The target was an IraD/Gp25-like domain-containing protein from Oscillospiraceae.

Target sequence: MELKLRSGDYVPDGVGGLLRVEGREALLQRALFRLTARRGVFPFLPELGSRLWQLGKVPPAQRQAAAAQYAAEALEGEALAVESAELGPGAEGAMALTVNCVWQGEPLPVTVEIV

Starting binder sequence: SKRELLEEFERKLKEARSKREISEIVDEYARKLGLSPEIARQIKEILFEFGQQPIEKIIDRLYELLQ

Predicted starting complex, target first:
């Protein structure tokens, strides 16, 4: 069970504490942050986050494979099986990545924009 | 002992209910464990950005640093 986040901040529970999330919602929240955080920014935990922010440096022909590799790397240690990752166009000037995960036999697709 | 302090630190972080409590807990145990201000700052930033998921990784890394 983890504290709920909204727009990067904790969400109040209305009784002087913070809302907590469990199960699927907690896992989705963790996955979204792992995929969007820039790996290497925290020297104390250098393996936290993803290399997805570096996809622009990868040659176009190799980006699909790199995106799948970086997503699996970022989600290592979560109770997720990464089945596939699909890179496509996002908003103007961006890419969108859909990571098709499975959690406890249930599909958990996670989509992030990569700038 | 440092082991006991780290176990206590982990427990309190998992029980914390606000960013303020997390910040106070990190400051308390950074002092008790002799952690640099930079390490304390990074632990707070990680917990603020990732919630409680990385707590075990944080504690494991501290075991490595404080051997």

All structures and outcomes described here were predicted, and none was measured.

As far as predicted binding went, Q42M was detrimental. Gln42, in binder helix 3, had rested against target Pro43 and Phe44 and hydrogen-bonded to the Phe44 backbone. The variant could not be placed reliably, perhaps because methionine lacks the amide that made this bond.

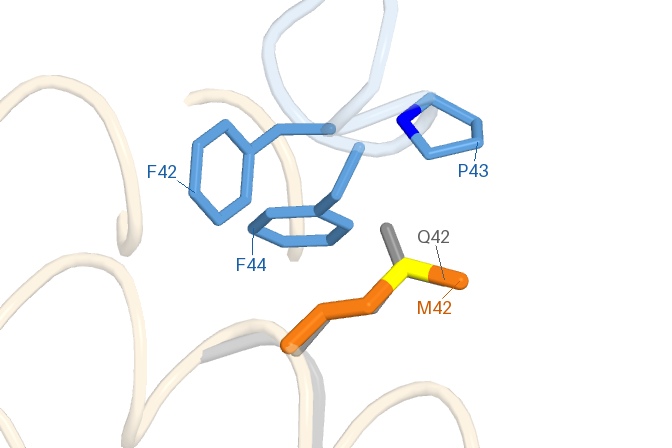
Q42M beside target Phe42, Pro43 and Phe44, with the old side chain gray, the new one orange and target residues blue. Throughout, dashed lines are the polar contacts of just the one model drawn; the discussion ignores those that don't recur across predictions.

Computed scoring placed E49F above the parent. Binder Glu49 had only grazed target Phe42, whereas phenylalanine packed against target Phe33, whose ring probably suited an aromatic partner better than a carboxylate. The pose shifted, and binder Phe50 exchanged target Ala37 for Arg34. This variant became the parent.

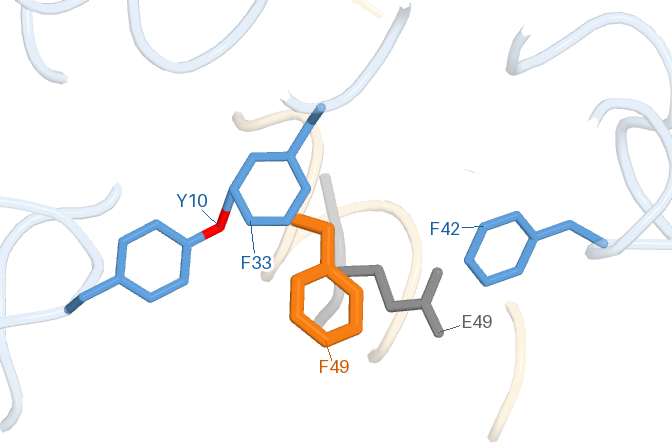
E49F with target Tyr10, Phe33 and Phe42.

R17E left predicted binding essentially as it was and was not kept. Arg17, in a binder loop, had lain near the similarly charged target Arg20; in a shifted pose, glutamate merely brushed target Leu3. Removing the apparent repulsion brought no net benefit.

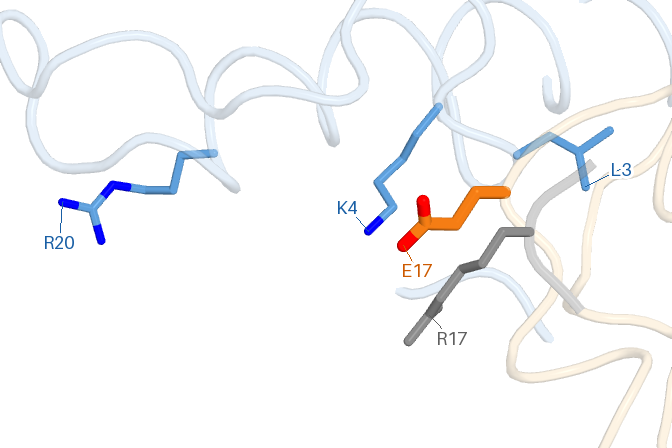
R17E with target Leu3, Lys4 and Arg20.

For modelled binding, Q42I was strongly detrimental. Binder Gln42 had both touched target Phe44 and bonded to its backbone, but isoleucine yielded no dependable pose. Like methionine it cannot make that bond, and its branching near the backbone may have fitted still less well.

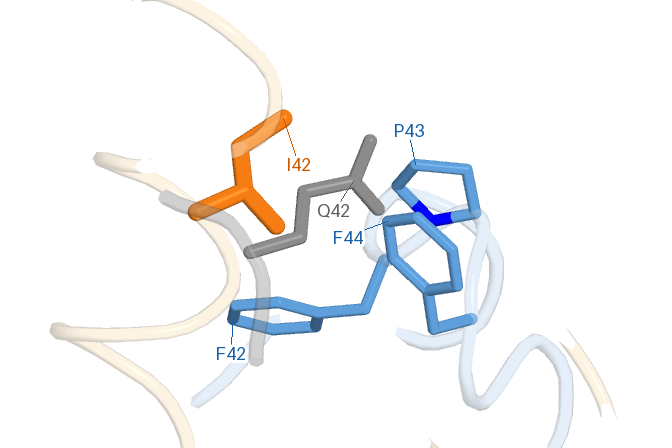
Q42I with target Phe42, Pro43 and Phe44.

The predictions placed F49Y about level with the parent, which was retained. Either ring at binder position 49 lay against target Phe33, suggesting that the aromatic surface mattered and the hydroxyl added little.

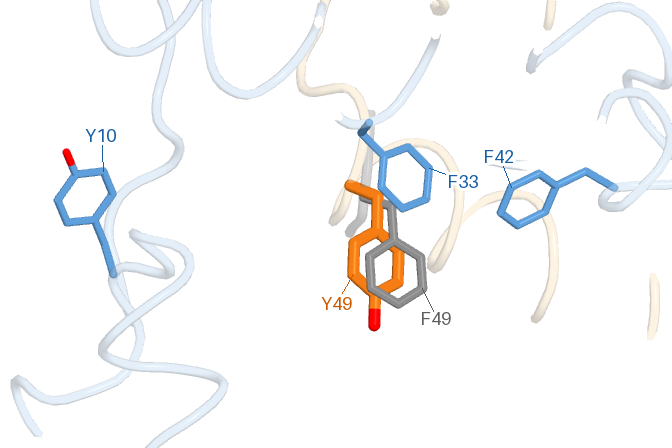
F49Y with target Tyr10, Phe33 and Phe42.

Q42M, repeated on the parent carrying E49F, reduced predicted binding again. No trustworthy pose emerged, further suggesting that a nonpolar side chain could not replace the bond from binder Gln42 to the target's Phe44 backbone.

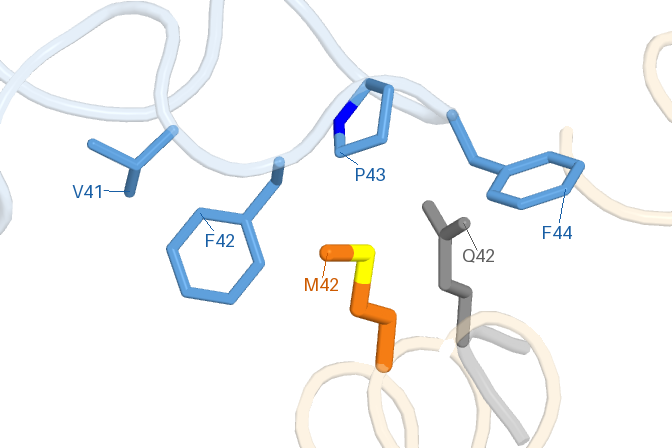
Q42M with target Val41, Phe42, Pro43 and Phe44.

In terms of expected binding, K57D was harmful. Both lysine and aspartate at this site in binder helix 4 contacted target Leu45, but the pose moved: binder Phe50 regained target Ala37, while binder Phe49 left target Phe33. The cost may therefore have arisen indirectly, from losing that aromatic pairing.

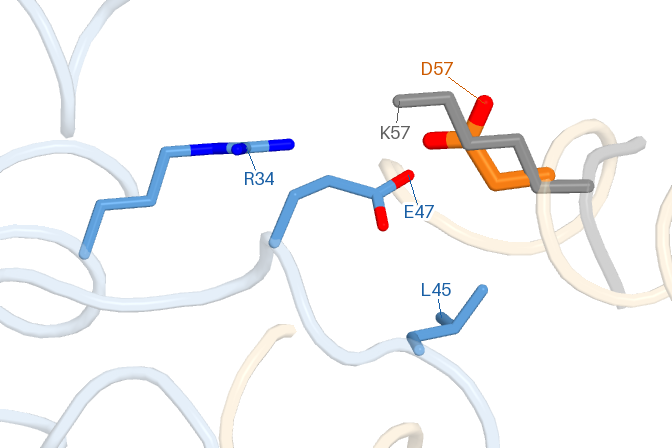
K57D with target Arg34, Leu45 and Glu47.

R61K was computed to rank alongside the parent and was not adopted. Binder Arg61 had contacted target Phe44 and Leu45 and hydrogen-bonded to the Phe44 backbone. Lysine preserved only the packing against Phe44, so this hydrogen bond appeared dispensable.

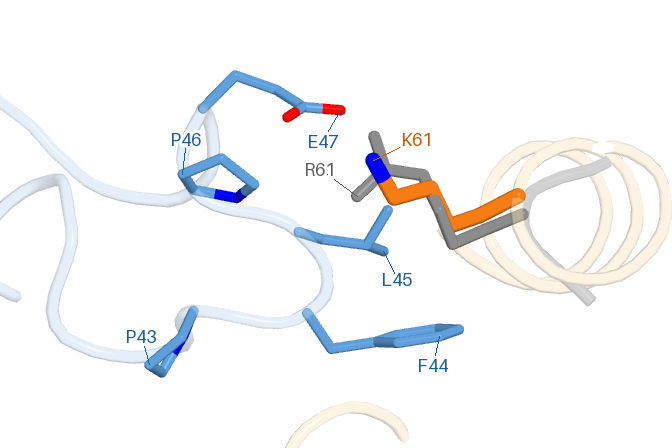
R61K with target Pro43 through Glu47.

F50M boosted predicted binding and was carried forward. Binder Phe50 had contacted target Phe33, Arg34, Phe42 and Leu48; methionine gave up Phe42 and reached Arg30. Its flexible chain may have fitted better among the hydrophobic residues and arginine stems. Elsewhere, binder Gln53 gained a hydrogen bond to target Glu78, and binder Gln42 moved its packing from target Phe44 to Phe42.

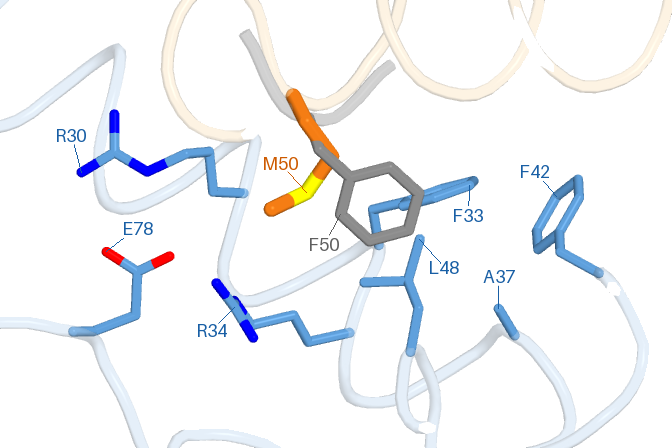
F50M with target residues including Arg30, Phe33, Arg34, Phe42 and Leu48.

Where predicted binding was concerned, I46F was severely detrimental. Ile46, in binder helix 3, had nestled among target Phe42, Leu45 and Leu48. Phenylalanine left the pose uncertain, plausibly because its ring was too bulky for this hydrophobic site.

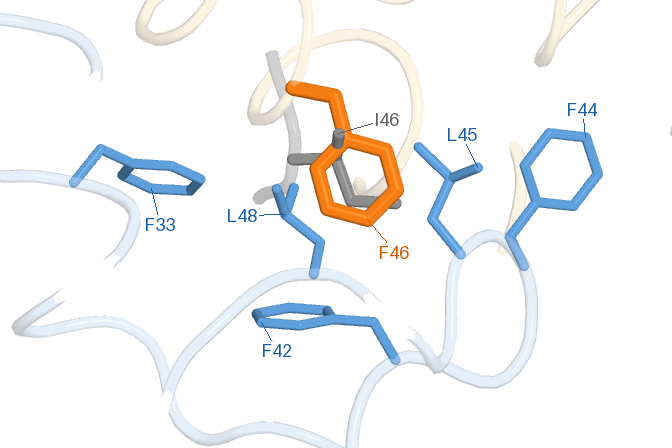
I46F with target Phe33, Phe42, Phe44, Leu45 and Leu48.

Modelling put I43K far below the parent. Binder Ile43 had lain against target Phe44, and no convincing complex was found with lysine. A charge was probably poorly tolerated in the nonpolar surroundings of that ring.

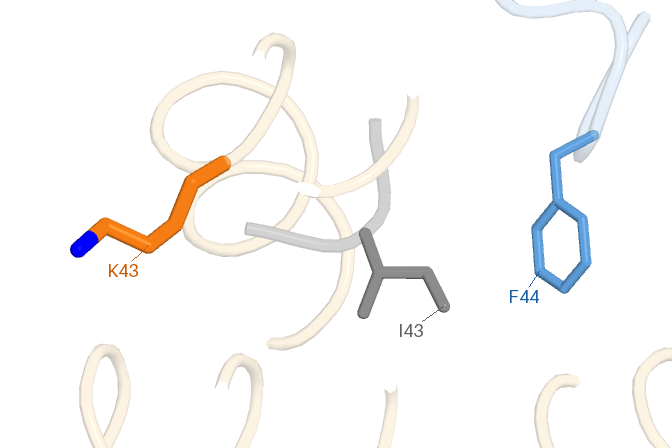
I43K laid onto the parent's pose, with target Phe44.

Q52H strengthened predicted binding and entered the parent. Gln52, in binder helix 4, had scarcely reached target Arg20, whereas histidine settled against target Val21. Binder Lys19 also gained packing against target Gly17. The ring may have offered valine a broader surface and helped seat this target loop.

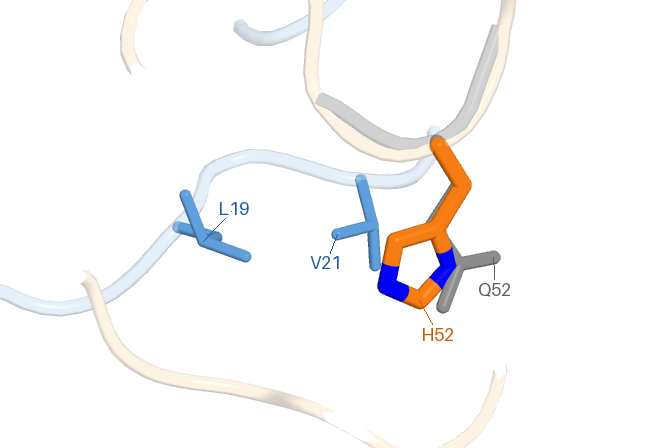
Q52H with target Leu19 and Val21, the old binder laid onto the new pose.

For computed binding, M50I was highly detrimental. At binder position 50, isoleucine kept target Phe33 and Arg34 but lost Arg30 and Leu48, and a new salt bridge from binder Lys57 to target Glu47 did not compensate. As both methionine and phenylalanine had fared better, the site seemed to require reach as well as hydrophobicity.

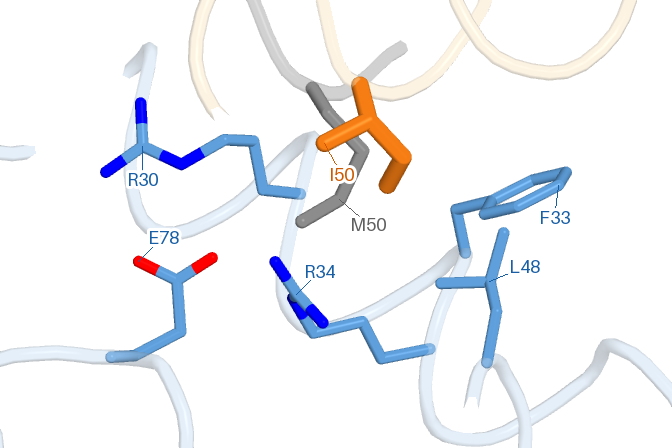
M50I with target Arg30, Phe33, Arg34, Leu48 and Glu78.

The calculations ranked Q53G far beneath the parent. Binder Gln53 had leaned on target Arg30 and hydrogen-bonded to Arg34 and Glu78; glycine made no lasting contact and may also have loosened helix 4. Binder Gln42 switched its hydrogen bond from the backbone of target Phe44 to that of Val41. New contacts from binder Glu45 and Pro54, to target Phe33 and Leu45 respectively, did not offset the losses.

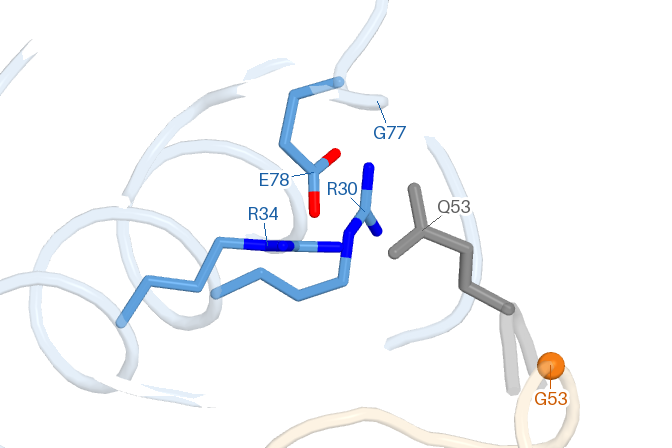
Q53G with target Arg30, Arg34, Gly77 and Glu78.

As for modelled binding, L62E was very damaging. Leu62, in binder helix 4, had helped enclose target Phe44, and glutamate left the complex without a reliable arrangement. As with I43K, the likely cause was a charge in a hydrophobic environment.

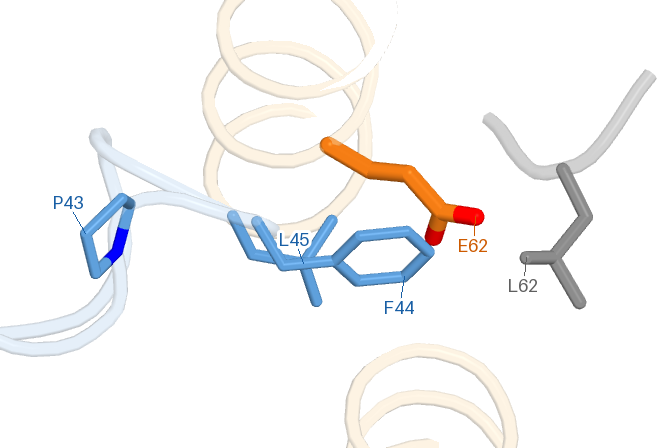
L62E laid onto the parent's pose, with target Pro43, Phe44 and Leu45.

Q53L was predicted to fall far below the parent. Leucine maintained contact with target Arg30 but could not hydrogen-bond to Arg34 or Glu78, and binder Gln42 again lost its bond to the target's Phe44 backbone. Together with Q53G, this suggested that position 53 needed its polar amide and that bulk alone was insufficient.

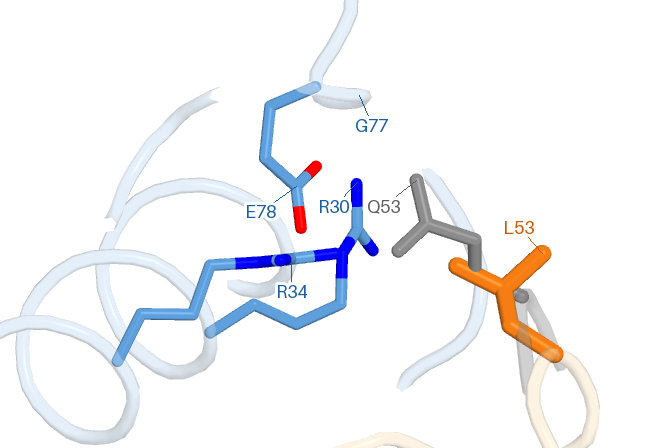
Q53L with target Arg30, Arg34, Gly77 and Glu78.

H52V reduced expected binding. Valine contacted target Leu19 in place of Val21, and the pose shifted. Binder Arg17 and Lys19 lost their backbone-to-backbone hydrogen bonds with target Leu19 and Gly17, respectively, and the packing against Gly17 also disappeared. Histidine may thus have supported an orientation that let the backbones pair.

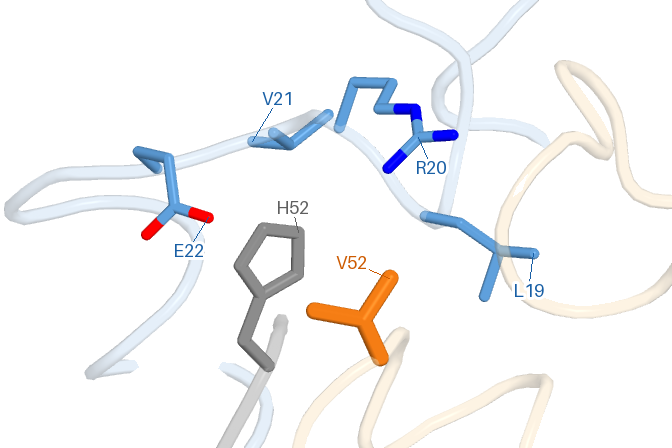
H52V with target Leu19, Arg20, Val21 and Glu22.

With respect to predicted binding, R41Y was detrimental. Neither arginine nor tyrosine at this position in binder helix 3 touched the target consistently, so the contacts did not explain the result.

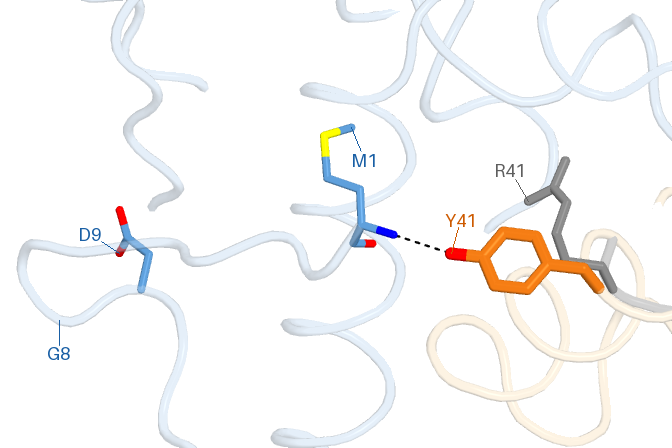
R41Y with target Met1, Gly8 and Asp9.

The best design overall carried E49F/F50M/Q52H. It ranked far above the start in predicted binding, and its interface was modelled with confidence.

Final binder sequence: SKRELLEEFERKLKEARSKREISEIVDEYARKLGLSPEIARQIKEILFFMGHQPIEKIIDRLYELLQ

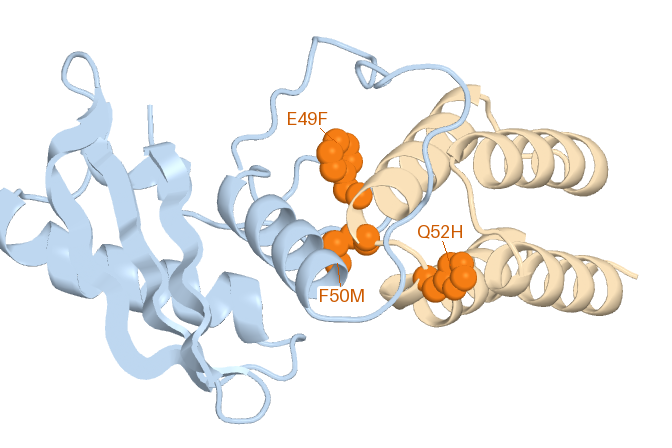
The final complex, with the target pale blue, the binder pale orange and the side chains changed by E49F/F50M/Q52H as orange spheres.

The predictions favored a binder that surrounded target Phe44 with aliphatic side chains, here Ile39, Ile43, Ile58 and Leu62, and fitted the compact Ile46 among target Phe42, Leu45 and Leu48. They preferred an aromatic ring at binder position 49 against target Phe33, a long, flexible methionine at 50 spanning target Arg30 and Leu48, and histidine at 52 against target Val21, accompanied by backbone pairing with target Gly17 and Leu19. Two binder glutamines supplied the favored side-chain hydrogen bonds: Gln42 to the target's Phe44 backbone, and Gln53 to target Arg34 and Glu78.

The predictions disfavored charges at binder positions 43 and 62, a bulky ring at 46, short branched residues at 50 and 52, aspartate at 57, tyrosine at 41, and loss of either glutamine amide to a residue unable to make its hydrogen bonds.